The target is the UPF0303 protein N865_04600 from Actinomycetota.

Target sequence: MSGRDVLDELVAQEERLVFDRFDEDTAWELGVALREAARSAGLPIAISIRRNRQRLFHAALPGSSADNEGWLARKSAVVDRYGQSSLRVGEQFRVDGKSFEADSRLDPAVFAAHGGAFPILLRGTGCIGTVAVSGLPQREDHRLVVETLEAFLAARA

Starting nanobody, numbered sequentially along the chain: QVQLVESGGGSVQAGGSLRLSCAASGYLSLIAAMGWFRQAPGKEREGVAALIRYLGSTYYADSVKGRFTVSLDNAKNTVYLQMNSLKPEDTALYYCAARKNVKGDLLDPEKYDYWGQGTQVTVSA

Folding the sequences together gives this model.
């Protein structure tokens, strides 16, 4: 699968994984769905859901650590800035023959364009927050978030 | 709703190799682990190999360790069983299966929620 094919799929995810409503109860339910999926598979992750940078949900599973908090923050900062998933942002740089770290001109202590953070997209509005996980290889962090969102939104359709 | 479709079975002489494939479709977020099982005529279904999704941890029955390898292609949602150094004892109907959680023995067929139809492997002396 080429880098352009990967990027096309990442773009398509953001066109379809869109909420009609998102409030504090939605964040709780989504966070619980993520935690249950991770617990079922024994995954050593931490989870953060934020809206307008306000924490609405946080959970840590066994095997995660304070290092994961830094990754959650930096990946979420990318979503807040670009309105796109942290994997998509990083992939766009790579497809262009660049690296986020060298070419974005952003502080790597604050921003990490690595998979695992996804925009909370509200129909008619755009990105209002982030849902993020940390503790797996970056493409697996991203895949866990996306697959959970797909199931979550399908159950509420 | 998860569908599993096996392929790659066939006949081979002892010492040979085969690769089984299992294509998964449907609500894959329901799946914490996938495994391969086999059933020889007159015997009970037994666990062969299993893999935890996202982590990639693998588990094997003692009888196949070092000869069989389970792997997952995330892009194709396909789990593979590479079977090397095959013996006549490996002759069986091979099933792909998936489960919702990882509690208990990953090679216990009673713990699996979704099953394929099976693919035949025959190893001649």
């Amino acid at each position: 699968m080429s880098g352009r094919d990967v990027l096309d799929e990442l773009v398509a995810q953001e066109e379809r994984l869109v909420f009609d409503r998102f409030d504090e109860d939605t964040a709780w339910e989504l966070g619980v769905a993520l935690r249950e999926a991770a617990r079922s598979a024994g995954l050593p992750i931490a989870i953060s859901i934020r809206r307008n940078r306000q924490r609405l949900f946080h959970a840590a599973l066994p095997g995660s650590s304070a290092d994961n908090e830094g990754w959650l923050a930096r990946k979420s900062a990318v979503v807040d800035r670009y309105g796109q998933s942290s994997l998509r942002v990083g992939e766009q740089f790579r497809v262009d023959g660049k690296s986020f770290e060298a070419d974005s001109r952003l502080d790597p202590a604050v921003f990490a364009a690595h998979g695992g953070a996804f925009p909370i997209l509200l129909r008619g509005t755009g990105c209002i927050g982030t849902v993020a996980v940390s503790g797996l290889p970056q493409r697996e962090d991203h895949r866990l978030v996306v697959e959970t969102l797909e199931a979550f939104l399908a159950a509420r359709a | 709703q998860v569908q599993l479709v096996e392929s790659g079975g066939g006949s081979v002489q002892a010492g040979g190799s085969l690769r089984l494939s299992c294509a998964a479709s449907g609500y894959l977020s329901l799946i914490a682990a996938m495994g391969w099982f086999r059933q020889a005529p007159g015997k009970e279904r037994e666990g062969v190999a299993a893999l935890i999704r996202y982590l990639g941890s693998t588990y094997y029955a003692d009888s196949v360790k070092g000869r069989f390898t389970v792997s997952l292609d995330n892009a194709k949602n396909t789990v593979y069983l590479q079977m090397n150094s095959l013996k006549p004892e490996d002759t069986a109907l091979y099933y792909c299966a998936a489960r919702k959680n990882v509690k208990g023995d990953l090679l216990d067929p009673e713990k699996y929620d979704y099953w394929g139809q099976g693919t035949q492997v025959t190893v001649s002396a």

All structures and binding effects here are computed predictions, not measurements.

## Candidate 1: S29I and Y54F

For the S29I/Y54F variant, binding to the target probably improves. In the binder's CDR1, S29 touches only target E147, whereas I29 also reaches the helical residues A37, T148 and A151. In CDR2, F54 gives up the tyrosine's hydrogen bond to target E147, keeps its contacts with L43, R143 and L144, and adds L136. Both substitutions plausibly suit these largely nonpolar surfaces, though their contributions cannot be separated. This candidate becomes the parent sequence.

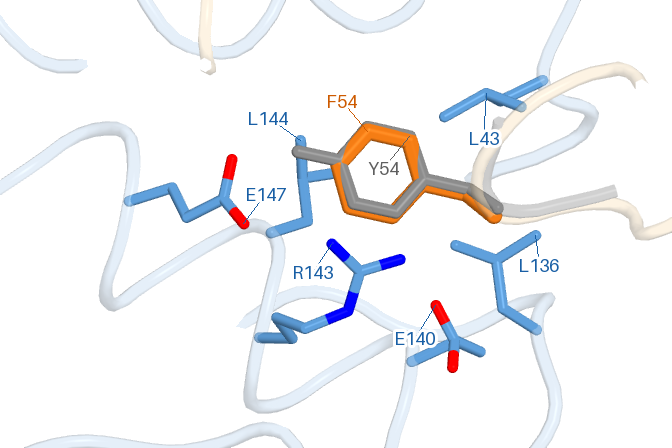
Y54F near target L43, L136, R143, L144 and E147, with the old side chain gray, the new one orange and target residues blue. Throughout, dashed lines are the polar contacts of just the one model drawn; the text counts only contacts that most of the models share.

## Candidate 2: F54L and L55H

The F54L/L55H variant's predicted affinity falls far below that of the parent sequence. No reliable binding pose emerges, so the new contacts are unknown. Leucine offers less surface than F54 to target L43, L136 and L144, and histidine brings polarity where binder L55 meets target L43 and P44. Either could weaken this hydrophobic cluster.

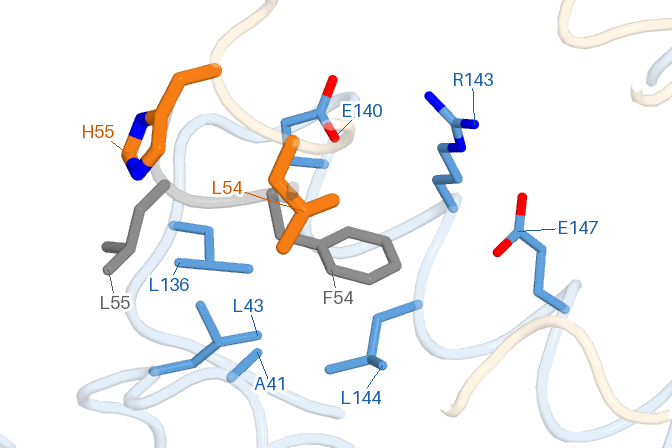
F54L and L55H near target L43, L136, R143 and L144.

## Candidate 3: I29S and L55R

Modelling places I29S/L55R far below the parent sequence, with no dependable pose. Serine shortens the side chain that reached target A37, T148 and A151, while arginine puts a charge in place of the leucine beside target L43 and P44. The starting design docks with S29, so suspicion falls more on L55R.

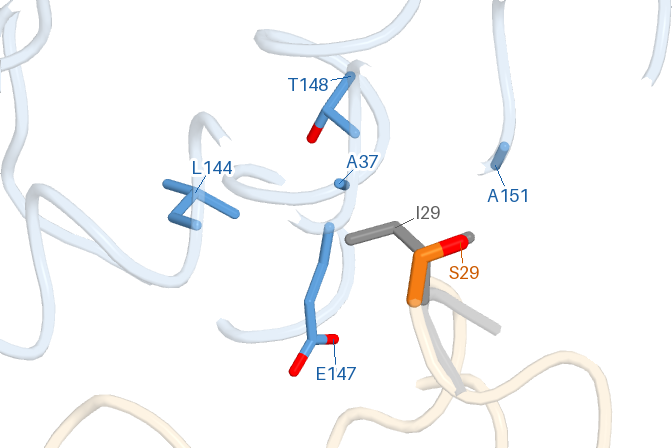
I29S, overlaid on the parent pose, near target A37, E147, T148 and A151.

## Candidate 4: A32L, L55F and V102F

With A32L, L55F and V102F, binding probably deteriorates sharply, and the complex cannot be modelled reliably. In the parent sequence, A32 and CDR3 residue V102 both lie against target A41, and V102 forms a backbone-to-backbone hydrogen bond with target S40. All three replacements are hydrophobic but larger, so crowding is a plausible cause.

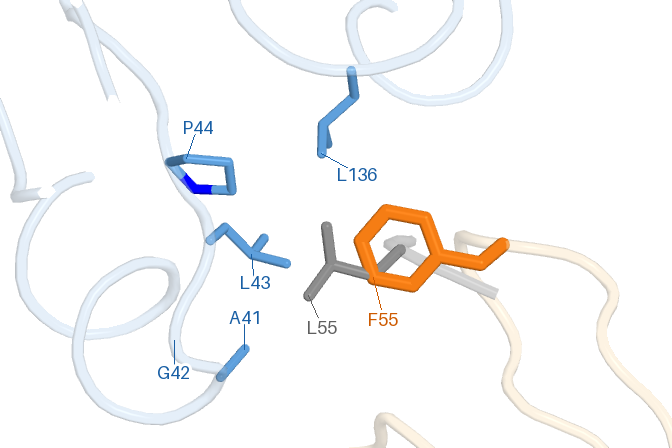
L55F near target A41, G42, L43, P44 and L136.

## Candidate 5: I52A and L55T

The computed affinity of I52A/L55T declines steeply, and its pose is uncertain. CDR2 residue I52 only grazes target A41, so alanine sacrifices little direct contact, although it could alter the loop's shape. Threonine is shorter and more polar than L55 and may cover target L43 and P44 less well.

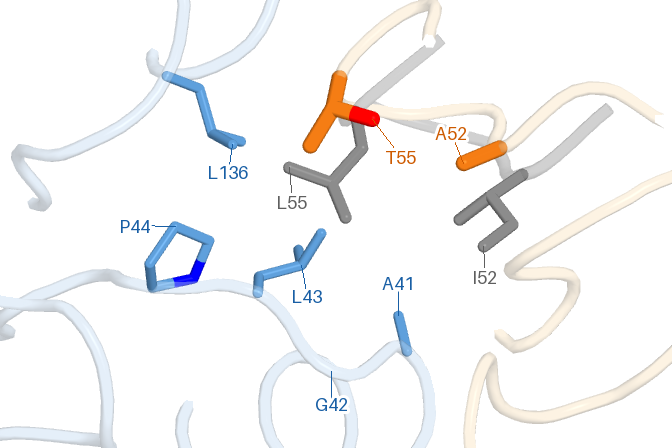
I52A and L55T near target A41, L43 and P44.

## Candidate 6: Y27T and L106S

Y27T/L106S is predicted to bind far better than the parent sequence. The contacts do not readily explain this. CDR1 residue Y27 rests against target A151, which T27 only brushes, and CDR3 position 106 makes no lasting target contact with either side chain.

Elsewhere, binder R53 moves clear of the like-charged target R143, which may help, but binder N74 loses its hydrogen bond to R143 and binder N101 loosens from target S40. Both substitutions are carried forward.

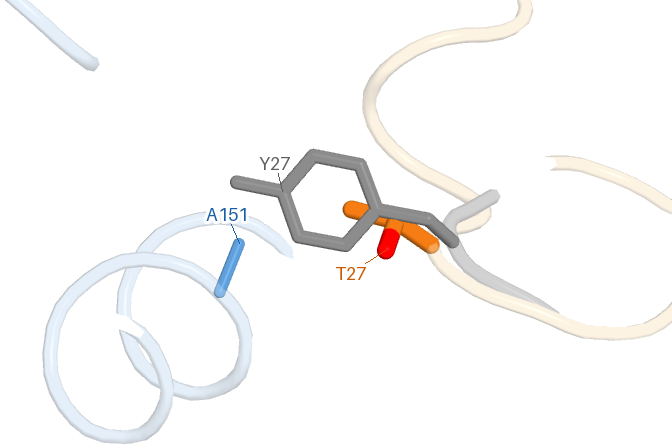
Y27T beside target A151.

## Candidate 7: M34F, I52R and R53K

For the M34F/I52R/R53K variant, binding probably improves. Where I52 only skims target A41, R52 hydrogen-bonds to the backbone of A41 and G42. This suits arginine, since the end of a helix typically exposes carbonyl oxygens. K53 preserves the salt bridge to target E147 and lies against R143 despite their like charges. Position 34 in CDR1 stays out of steady contact.

The neighboring binder residues also shift. F54 gains contact with target E140, and L55 leaves target L43 and P44, now touching L136 and making a backbone hydrogen bond to E140. Framework residue N74 trades its hydrogen bond with target E140 for one with R143. No single substitution can take the credit, and all three enter the parent sequence.

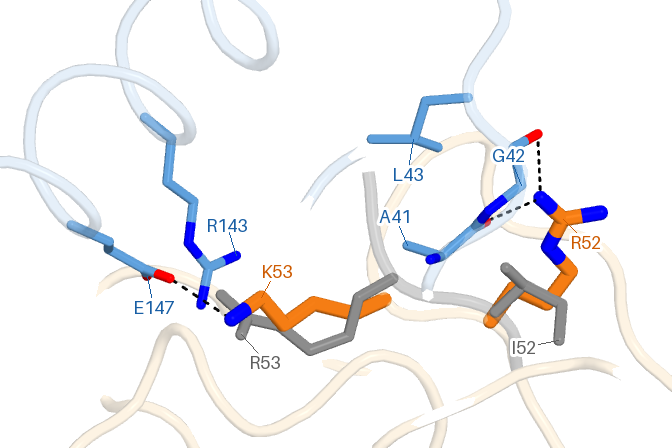
I52R and R53K near target A41, G42, R143 and E147.

## Candidate 8: F54Y and V102I

In silico, the F54Y/V102I variant's affinity drops far below that of the parent sequence. I102 reproduces valine's contacts with target S40 and A41. Y54 gains a hydrogen bond to target E147 and touches A41, but loses E140 and R143, while binder L55 loses its hold on target L136 and E140. The hydroxyl may draw the ring into a less favorable position, so an added hydrogen bond need not be a net gain.

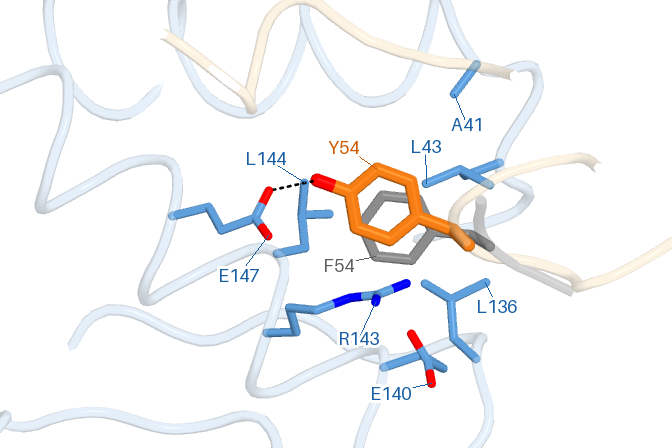
F54Y near target A41, L43, E140, R143, L144 and E147.

## Candidate 9: K100Y and V102I

Modelling puts K100Y/V102I far behind the parent sequence and finds no trustworthy pose. CDR3 residue K100 makes only slight contact with target S40. Because I102 keeps valine's contacts in candidate 8, K100Y is the likelier culprit, perhaps by reshaping the loop.

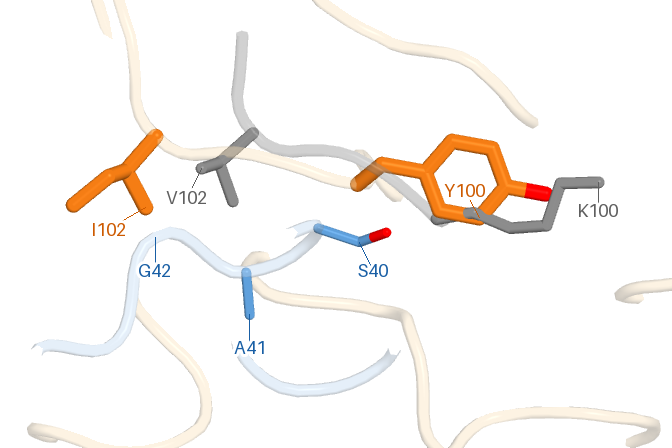
K100Y and V102I near target S40, A41 and G42.

## Candidate 10: K53R and F54Y

For the K53R/F54Y variant, binding probably deteriorates greatly, and docking becomes uncertain. Arginine keeps the charge that pairs K53 with target E147, and tyrosine keeps the ring that lies against target L43 and L144. Both residues occur in the starting design, so their effect seems to depend on context, possibly on the neighboring binder R52.

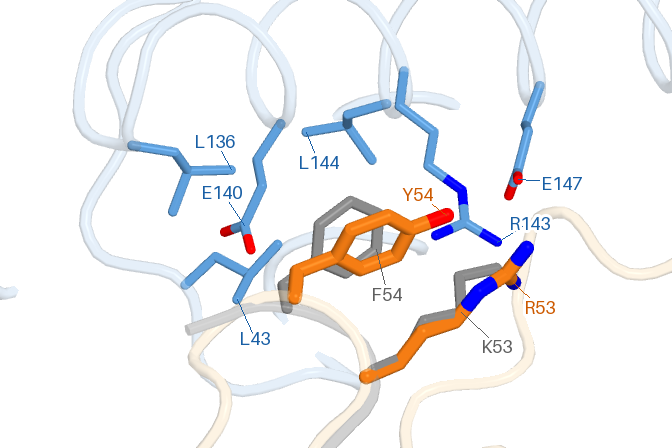
K53R and F54Y, overlaid on the parent pose, near target L43, R143, L144 and E147.

## Candidate 11: L28W, K100Y and N101D

The predicted affinity of L28W/K100Y/N101D is much lower than that of the parent sequence, with no settled pose. Binder L28 only brushes target E147, and K100 and N101 only brush target S40. Such light contacts do not explain the loss, but the added bulk and the more negative CDR3 could disturb the loops.

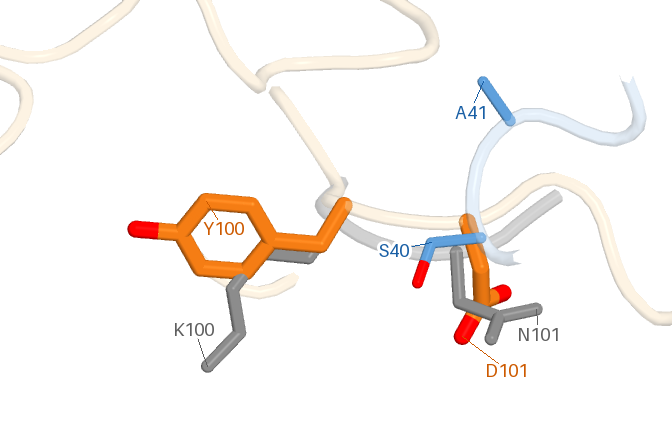
K100Y and N101D, overlaid on the parent pose, near target S40 and A41.

## Candidate 12: K100T, N101H and V102H

K100T/N101H/V102H is expected to bind far worse than the parent sequence, and its placement is unresolved. Histidine replaces the compact valine against target A41 with a polar ring. Changing three consecutive residues may also displace the backbone that hydrogen-bonds to target S40.

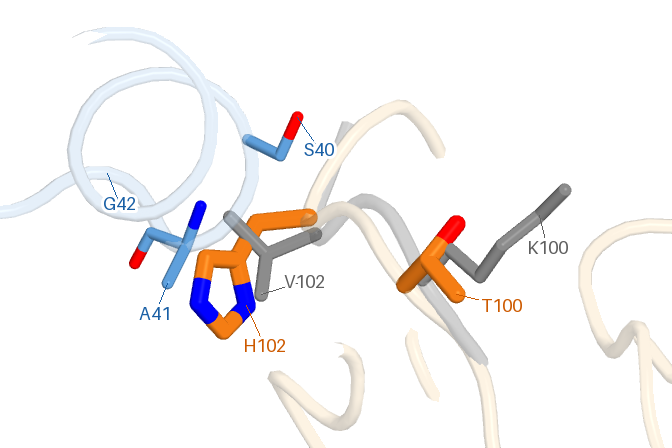
K100T and V102H, overlaid on the parent pose, near target S40, A41 and G42.

## Candidate 13: T27S and F54Y

With T27S and F54Y, binding probably weakens considerably. S27 grazes target A151 just as threonine does. Y54 again hydrogen-bonds to target E147 and loses E140 and R143. Binder L55 regains target L43 but loses its backbone bond to E140, which bonds to binder N74 instead. The resemblance to candidate 8 points to F54Y, although it is never tested alone.

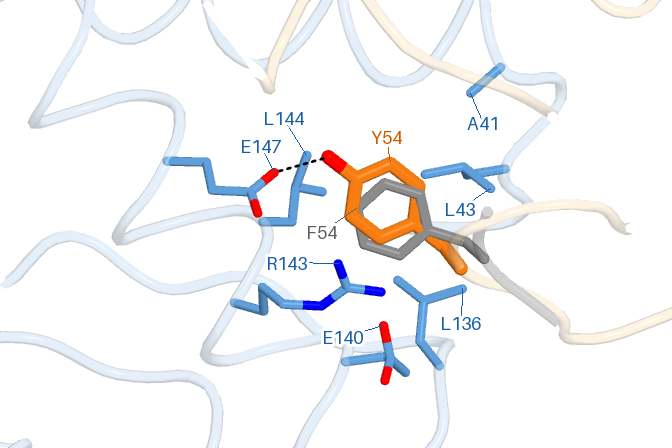
F54Y near target A41, L43, E140, R143, L144 and E147.

## Candidate 14: I29V and N101Q

The computed affinity of I29V/N101Q is about level with that of the parent sequence. The shorter V29 keeps target E147 and T148 but no longer reaches A37, while the longer Q101 makes fuller contact with target S40. These effects may cancel, or both may be small. The parent sequence is retained.

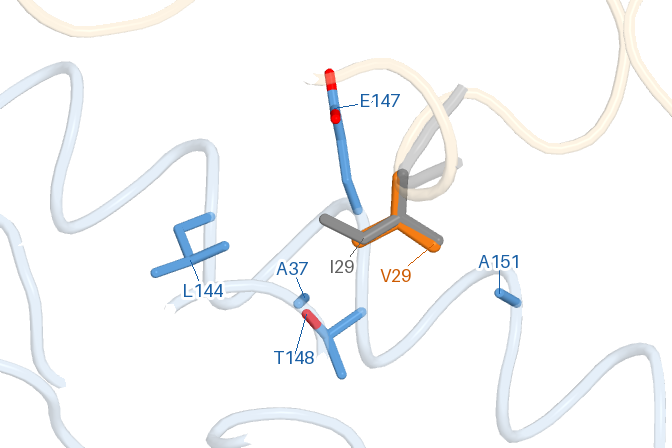
I29V near target A37, E147 and T148.

## Candidate 15: F54L and L55K

Modelling places F54L/L55K far below the parent sequence, without a credible pose. Leucine removes the ring that spans target L43, E140, R143 and L144. Lysine might in principle pair with target E140, but it replaces the nonpolar side chain that meets L136. Either substitution could be responsible.

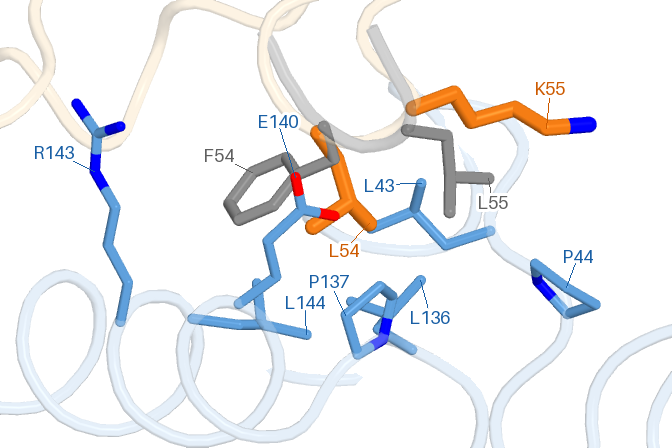
F54L and L55K, overlaid on the parent pose, near target L43, L136, E140, R143 and L144.

## What the predictions favor

The best design is candidate 7, which carries Y27T, S29I, M34F, I52R, R53K, Y54F and L106S. It has a confidently modelled interface and is predicted to bind far better than the starting nanobody.

Final sequence: QVQLVESGGGSVQAGGSLRLSCAASGTLILIAAFGWFRQAPGKEREGVAALRKFLGSTYYADSVKGRFTVSLDNAKNTVYLQMNSLKPEDTALYYCAARKNVKGDSLDPEKYDYWGQGTQVTVSA

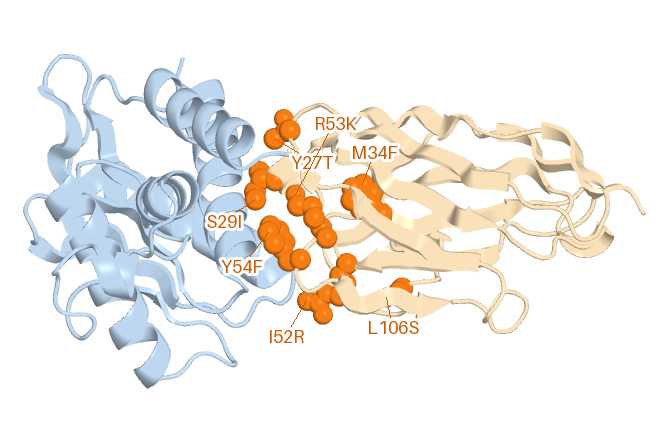
The final complex, with the target pale blue, the binder pale orange and side chains that differ from the start as orange spheres.

The predictions favor a hydrophobic center in CDR2, with F54 against target L43 and L144 and L55 beside target L136. Around it, binder R52 donates hydrogen bonds to the target backbone at A41 and G42, K53 pairs with target E147, and framework N74 and N77 hydrogen-bond to target R143.

Position 29 suits a branched aliphatic side chain, isoleucine or possibly valine, against target E147 and T148. Compact residues at binder positions 32 and 102 fit against target A41, with the backbone of 102 bonded to target S40. T27 and S106 are worth keeping together, although their predicted benefit is unexplained.

The predictions disfavor tyrosine or leucine at binder position 54, replacing L55 or K100, and large side chains at 32 and 102. Each of these cautions rests on combined substitutions, so the pattern is firmer than the blame on any one residue.